Tuning a nanobody against an Hpt domain-containing protein

The target is an Hpt domain-containing protein from Eubacteriales.

Target sequence: MDKEVFLALLEDSGVNISQALGRFMGNEALFLSFIGKLPEKLQFEPILQALEQEDEEEFYMRVHGLKGMAGNLSIESIHDCAQAILVEFRASKFQNKKKLLSLVEEARRESESLSDLIQQYQKEEKA

Starting nanobody: QVQLQESGGGLVQPGGSLRLSCAASGFEIGKRTMNWVRQAPGEGREWVSSIPAIGGRTYYADSVKGRFTIARDNVKNTLYLLMDSLKSDDTAVYYCARLRGLFRARLGRPVSWGQGTQVTVSS

In silico complex, binder last:
């Protein structure tokens, strides 16, 4: 797929492209370089393990990192998911694990959709 | 001008099946992520299913997983929701939509299109 189609599909996935380009001072190549690394960084197994083990420090650190990374790249969908997880976690810690898991699964679905798109773009670029 | 028009709703018994259609115009449905969203009386909007333009993966809310199938026909520029094993909890107005992501907080933004189609499941 060409780059303009990829950017449009990133927007479908919750990336605020105009804000991202503003933050990167119009350096689209640098922004896309960071986007290209996301599939490696959007790993949810550590978050799910911390939830299962009720590891407060690890859970908080991982979700807060996810929120920060998404915010830096203007990925509003994942940023908002991570924020919702943190709001619930601060309110009740692991007392409502079912709700926390549901929120984490929402973030994972957003991340999988985004990762699939990025990986397809990278595959076609190499071809 | 982008337009989405849902159809195929109706009254059905529990355990029944329906196929919803969403005719799109003004854009190519195969080049965008498409979604089904529903709203029961007195409730907020609920994301139901998504089909991305890329990746071949479809996504479902836990409440409908295994019972509903999202599909599209790019020749007809039409999105479908195949609903099986319908329950009373599935009673809602169903909308097809373009959304920015799958997160529910975004469902009320100006990407909800058309009047929707009523699905009523009653014994």
């Amino acid at each position: 797929m060409d780059k303009e189609v990829f950017l449009a599909l990133l927007e479908d996935s919750g990336v605020n492209i105009s804000q991202a380009l503003g933050r990167f001072m119009g350096n689209e190549a640098l922004f896309l370089s960071f986007i290209g690394k996301l599939p490696e960084k959007l790993q949810f197994e550590p978050i799910l393990q911390a939830l299962e083990q009720e590891d407060e420090e690890e859970f908080y650190m991982r979700v807060h990192g996810l929120k920060g990374m998404a915010g830096n790249l203007s990925i509003e969908s994942i940023h908002d998911c991570a924020q919702a997880i943190l709001v619930e976690f601060r309110a009740s810690k692991f007392q409502n694990k079912k709700k926390l898991l549901s929120l984490v699964e929402e973030a994972r679905r957003e991340s999988e959709s985004l990762s699939d798109l990025i990986q397809q773009y990278q595959k076609e670029e190499k071809a | 001008q982008v337009q989405l028009q849902e159809s195929g709703g109706g009254l059905v018994q529990p355990g029944g099946s329906l196929r919803l259609s969403c005719a799109a115009s003004g854009f190519e449905i195969g080049k965008r992520t498409m979604n089904w969203v529903r709203q029961a009386p007195g409730e907020g909007r609920e994301w139901v299913s998504s089909i991305p333009a890329i990746g071949g993966r479809t996504y479902y809310a836990d409440s409908v997983k295994g019972r509903f199938t999202i599909a599209r026909d790019n020749v007809k520029n039409t999105l479908y929701l195949l609903m099986d094993s319908l329950k009373s909890d599935d009673t809602a107005v169903y909308y097809c939509a373009r959304l920015r992501g799958l997160f529910r907080a975004r469902l009320g933004r100006p990407v909800s299109w058309g009047q929707g189609t009523q699905v009523t499941v009653s014994s």

All structures and binding outcomes described here come from computation, and none has been measured.

The first mutant carries I54L in CDR2 (residues are numbered sequentially along each chain) and is predicted to bind much more weakly than the start. The binder's Ile54 rests against a largely nonpolar target patch of Met1, Leu9, Leu117 and Gln120, but with leucine no reliable binding pose emerges. The two side chains are the same size and differ in where they branch, so shape seems to matter here. The start remains the working design, against which the next mutant is judged.

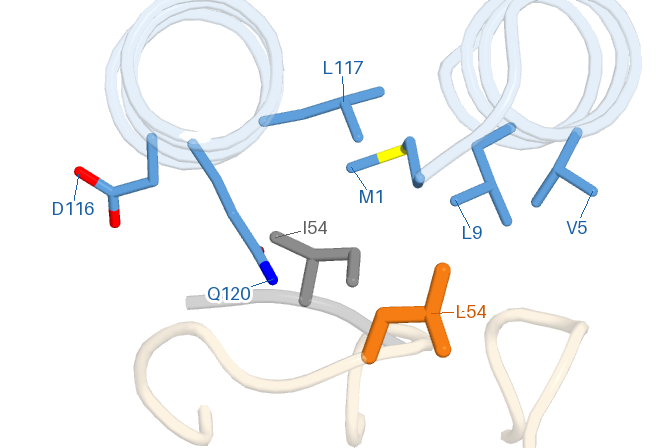
Close-up of I54L, with the old side chain in gray, the new one in orange and target residues, including Met1, Leu9, Leu117 and Gln120, in blue. Each close-up shows one of several predicted models, with close polar atoms joined by dashes; the discussion ignores those that don't recur across predictions.

F103R, in CDR3, has a strongly negative predicted effect. The binder's Phe103 lays its ring against target Asp80 and Cys81, while its backbone hydrogen-bonds to target Glu110. Arginine might look like a good partner for these acidic neighbors, yet the mutant cannot be placed on the target with confidence, and it is dropped.

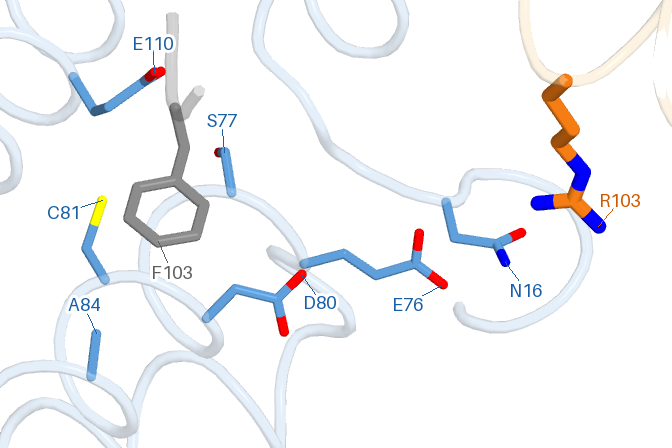
F103R laid onto the earlier design's pose, near target Asp80, Cys81 and Glu110.

At the same position, F103T is predicted to weaken binding greatly. Threonine trades the aromatic ring for a small, polar side chain that branches next to the backbone. It may give up the packing on target Asp80 and Cys81 for nothing in return, although the modelled complex is too uncertain to show this. The working design stays as it is.

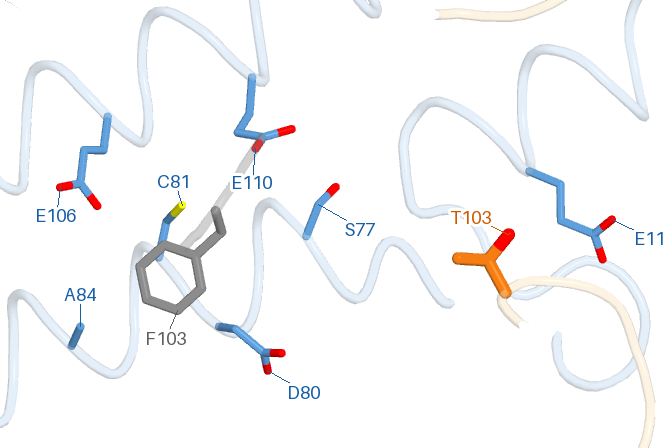
F103T superimposed on the earlier design's pose, with target Asp80, Cys81 and Glu110.

The CDR3 mutation L99K brings a large drop in predicted binding and is set aside. The binder's Leu99 only grazes target Asp12, yet lysine leaves the nanobody without a dependable pose. So marginal a contact does not explain the result. One possibility is that leucine helps support the loop itself.

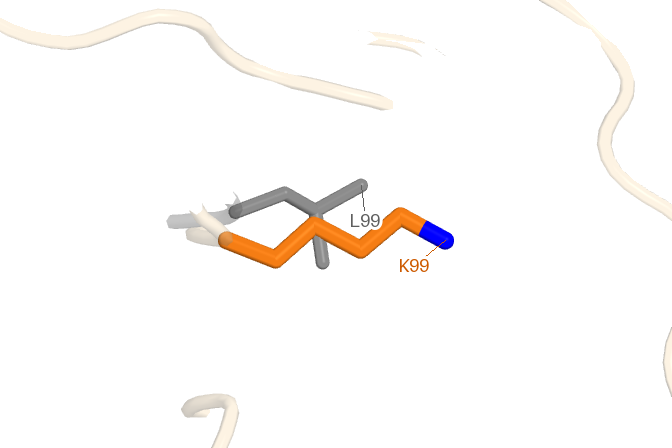
Close-up of L99K, with no target residue near enough to be drawn.

F103G, in CDR3, is predicted to strengthen binding. The ring's packing on target Asp80 and Cys81 disappears, as does the backbone hydrogen bond to target Glu110, which Gly103 merely brushes. Elsewhere, the binder's Arg32 gains packing and its Thr33 a hydrogen bond with target Asp12. Binder Pro52 settles against target Ser113, while binder Ala53 leaves target Leu9.

Since arginine and threonine both fare badly here, removing the ring cannot be enough. Glycine's flexibility, or its lack of a side chain, may let the whole nanobody seat itself better. F103G enters the working design.

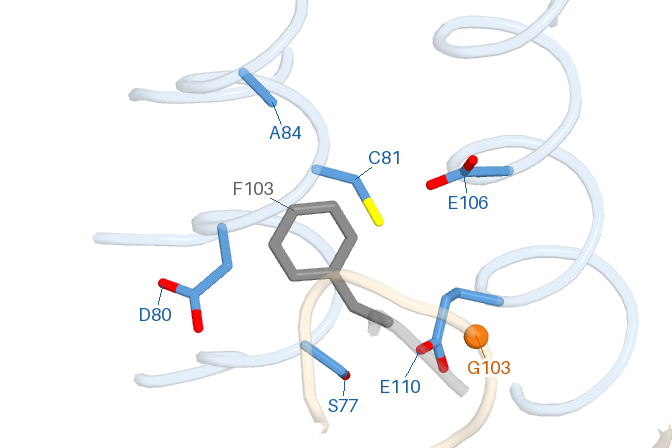
Close-up of F103G with target Asp80, Cys81 and Glu110.

For G101S, also in CDR3, the predicted effect is negative and large. The binder's Gly101 makes a backbone-to-backbone hydrogen bond with target Asp12, whereas the serine mutant has no trustworthy pose. Such a close approach of two main chains may leave no room for a side chain, or may need backbone angles that favor glycine. Gly101 is kept.

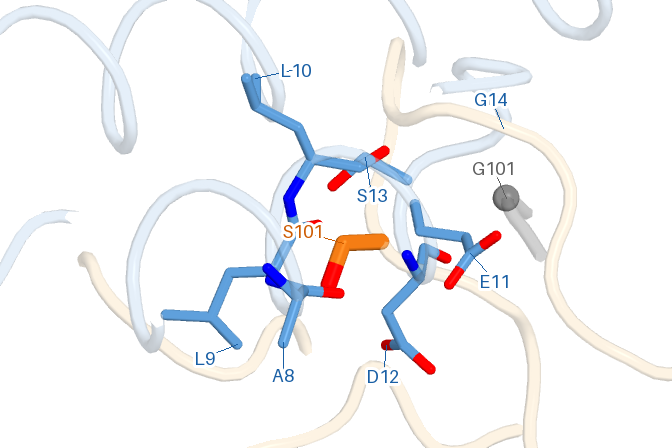
G101S laid onto the earlier design's pose, beside the target stretch from Ala8 to Gly14.

R57L, in CDR2, is predicted to weaken binding sharply. In the working design, Arg57 lies against target Glu112 and Asp116 and forms salt bridges with both. With leucine, the binding mode becomes uncertain. A nonpolar side chain cannot pair with these carboxylates, which is a likely reason for the loss, and the arginine stays.

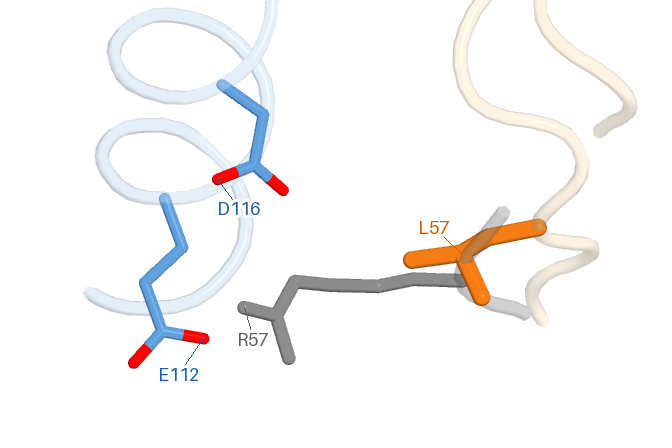
Close-up of R57L with target Glu112 and Asp116.

The CDR3 mutant R104K is expected to bind far more weakly than the working design. The binder's Arg104 hydrogen-bonds to target Ser102 and meets target Glu106 through both packing and a salt bridge. Lysine keeps the charge but scarcely reaches that glutamate. Packing is also lost between binder Pro52 and target Ser113, and between binder Arg106 and target Glu76. Positive charge alone apparently does not satisfy this site, and the mutation is discarded.

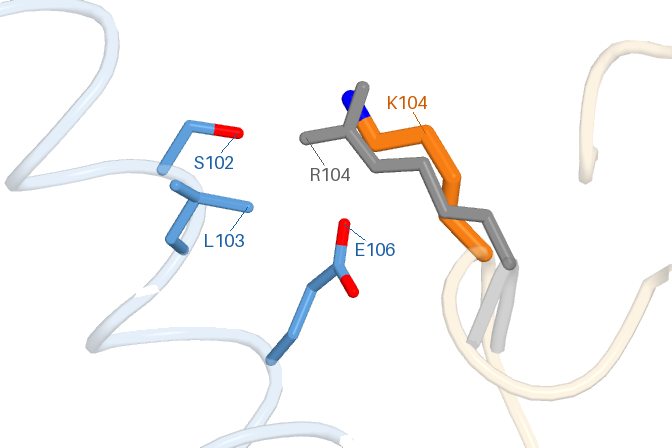
Close-up of R104K with target Ser102, Leu103 and Glu106.

Back in CDR2, R57G has a large negative effect on predicted binding. Glycine removes the entire side chain that pairs with target Glu112 and Asp116, and no convincing pose remains. As with leucine, the missing salt bridges are a plausible cause, so the working design retains Arg57.

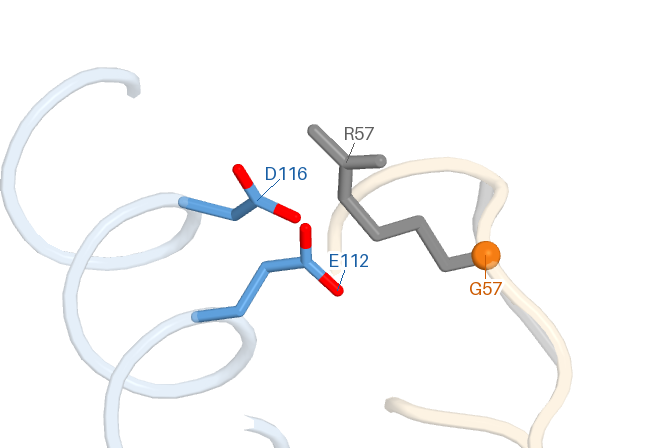
R57G superimposed on the earlier design's pose, with target Glu112 and Asp116.

R104Q, in CDR3, is predicted to strengthen binding greatly. Arginine's contacts with target Ser102 and Glu106 give way to a hydrogen bond from the backbone of Gln104 to that same glutamate. The binder's Arg98 also loses a salt bridge with target Asp12, so the contacts alone do not account for so large a gain. Perhaps neutral glutamine lets the loop's main chain approach the target helix in a way that neither arginine nor lysine does. The working design becomes F103G/R104Q.

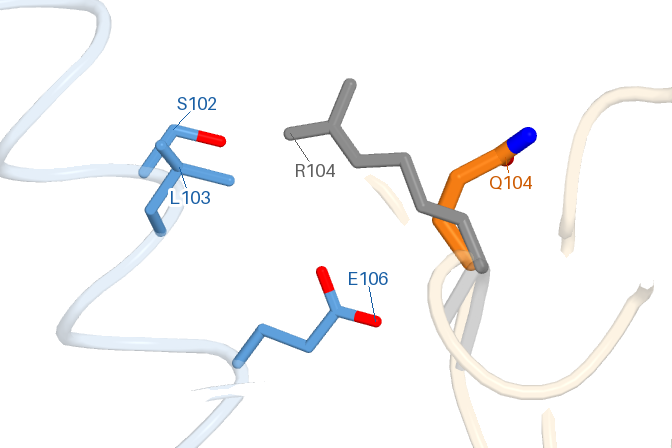
Close-up of R104Q with target Ser102, Leu103 and Glu106.

In CDR1, R32M leaves predicted binding about the same. At this stage the binder's Arg32 simply leans on target Asp12, and methionine does likewise, which suggests that the charge contributes little. A backbone-to-backbone hydrogen bond appears between binder Arg100 and target Gly14, without a clear benefit. The mutation is not carried forward.

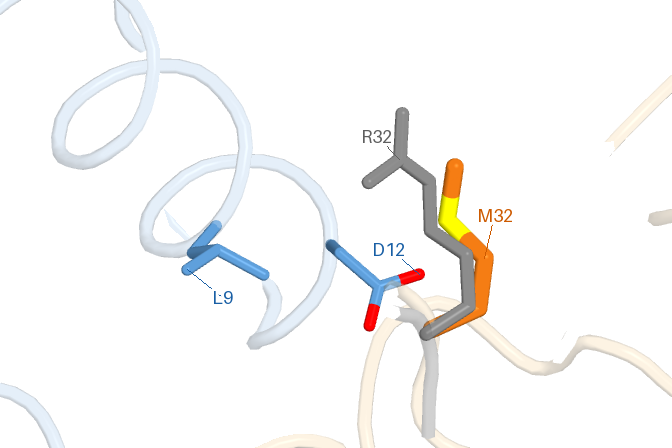
Close-up of R32M with target Leu9 and Asp12.

The predicted effect of L102V, in CDR3, is negative. The binder's Leu102 sits against target Arg109 and Glu110 and hydrogen-bonds to the latter through its backbone. Valine keeps all of this and even adds packing on target Ser113, so the contacts offer no clear explanation. The longer leucine may fit the nonpolar stems of those charged side chains better, and it is retained.

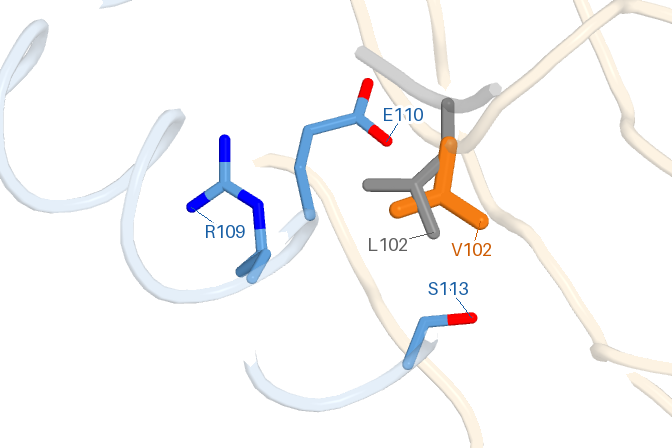
Close-up of L102V with target Arg109, Glu110 and Ser113.

R57W, in CDR2, is predicted to make binding much weaker. Tryptophan only skims target Asp116, where arginine pairs with both it and Glu112. The binder's Tyr59 also loses its hydrogen bond to target Glu112. With leucine, glycine and tryptophan all faring poorly, this acidic pair appears to need a long, positively charged partner. Arg57 stays in place.

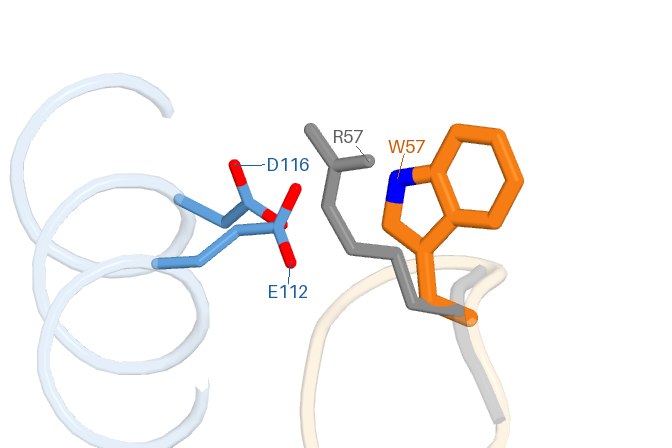
Close-up of R57W with target Glu112 and Asp116.

For R106S, in CDR3, the predicted effect is positive. The binder's Arg106 lies along target Glu76 and Ser77 and forms a salt bridge with target Asp80, while serine makes only faint contact with target Glu110. However, the binder's own Arg109 now takes up the packing on Glu76 and Ser77. Binder Arg100 also closes in on target Gly14, although binder Ala105 loses its packing on target Asp80.

A reasonable inference is that two arginines crowd the same acidic patch, and shrinking one lets the other fit. The working design is now F103G/R104Q/R106S.

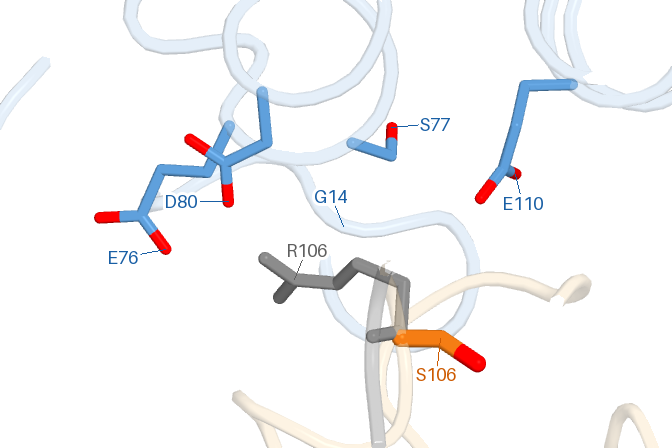
Close-up of R106S with target Glu76, Ser77, Asp80 and Glu110.

R109W, in the binder's CDR3, is predicted to weaken binding substantially. The arginine packs against target Glu76 and Ser77 and forms salt bridges with target Asp80 and Glu110. Tryptophan still touches Glu76 and hydrogen-bonds to Asp80, but it has no charge to offer. Binder Ser106 gains a hydrogen bond to target Glu110, yet binder Arg32 loses its packing on target Asp12, and binder Arg100 loses both its hydrogen bond to the backbone of target Glu11 and its packing on Gly14. The salt bridges probably anchor more than their immediate surroundings, and the arginine is kept.

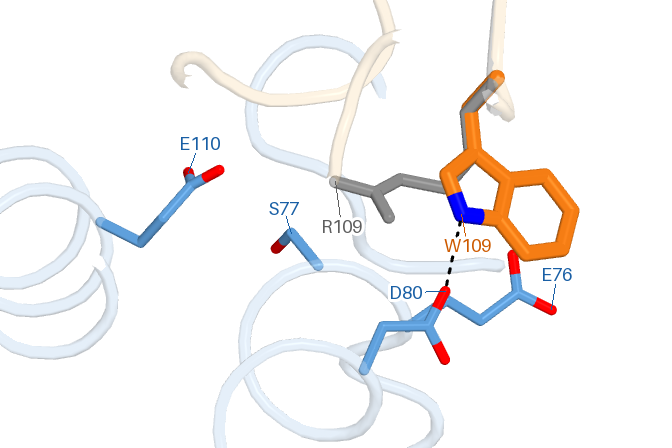
Close-up of the binder's R109W with target Glu76, Ser77, Asp80 and Glu110.

The CDR2 mutation I54V is roughly neutral for predicted binding. The binder's Ile54 contacts target Leu9, Leu117 and Gln120, and the shorter valine keeps the last two. Valine shares isoleucine's branch at the beta carbon, which may be why it is tolerated where leucine, tried in the starting design, is not. The working design keeps isoleucine.

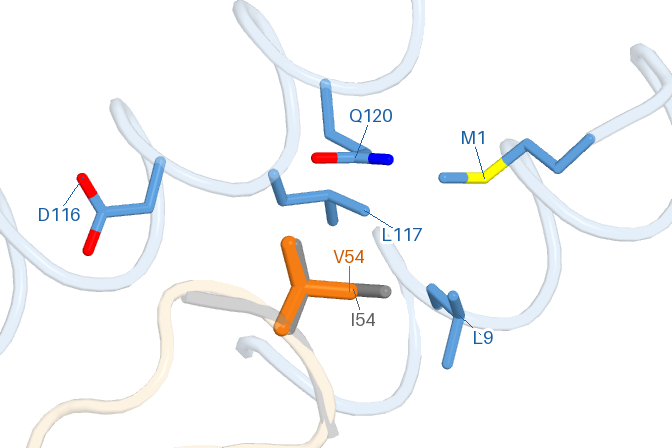
Close-up of I54V with target Leu9, Leu117 and Gln120.

With R32K, in CDR1, predicted binding is essentially unchanged. Arginine's packing on target Asp12 dwindles to a glancing touch with lysine, at no evident cost. Together with the methionine result, this suggests a tolerant position, at least for long, flexible side chains. The mutation is not adopted.

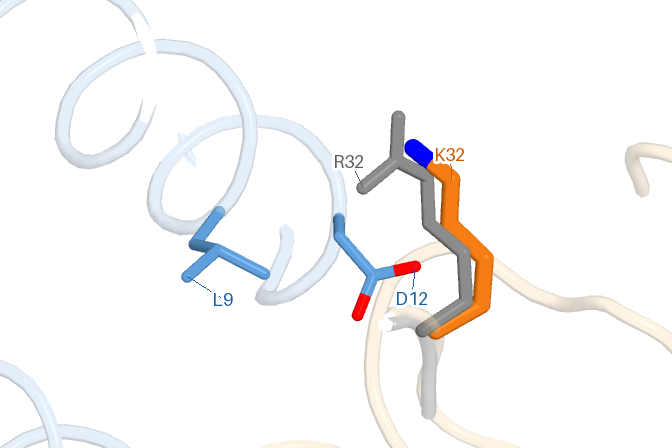
Close-up of R32K with target Leu9 and Asp12.

The best design overall is F103G/R104Q/R106S. It is predicted to bind far more strongly than the start, and its interface is modelled with confidence.

Final nanobody: QVQLQESGGGLVQPGGSLRLSCAASGFEIGKRTMNWVRQAPGEGREWVSSIPAIGGRTYYADSVKGRFTIARDNVKNTLYLLMDSLKSDDTAVYYCARLRGLGQASLGRPVSWGQGTQVTVSS

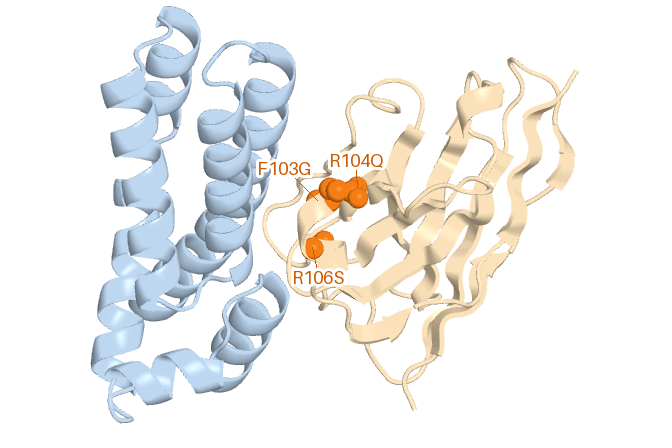
The whole final complex, with the target in pale blue, the binder in pale orange and the side chains that differ from the start as orange spheres.

Against this target, the predictions favor arginine at two particular acidic patches: binder Arg57 facing target Glu112 and Asp116, and binder Arg109 facing target Asp80 and Glu110. They also favor nonpolar side chains of a specific shape, with isoleucine or valine at binder position 54 against target Leu117 and Gln120, and leucine at binder position 102 against target Arg109 and Glu110. The binder's Thr33, Trp47, Tyr59, Arg100 and Ala105 also take part in the modelled interface, though no mutant tests them.

In CDR3, the predictions prefer several small or neutral residues: Gly101 and Gln104, whose backbones bond to target Asp12 and Glu106 respectively, along with Gly103 and Ser106. Binder position 32 accepts arginine, methionine or lysine. The binder changes to avoid are uncharged replacements at 57, tryptophan at 109, leucine at 54, serine at 101, valine at 102 and threonine at 103. Although the target surface is acidic, positive charge is not favored everywhere, since lysine at 99 or 104 and arginine at 103 are all predicted to weaken binding greatly.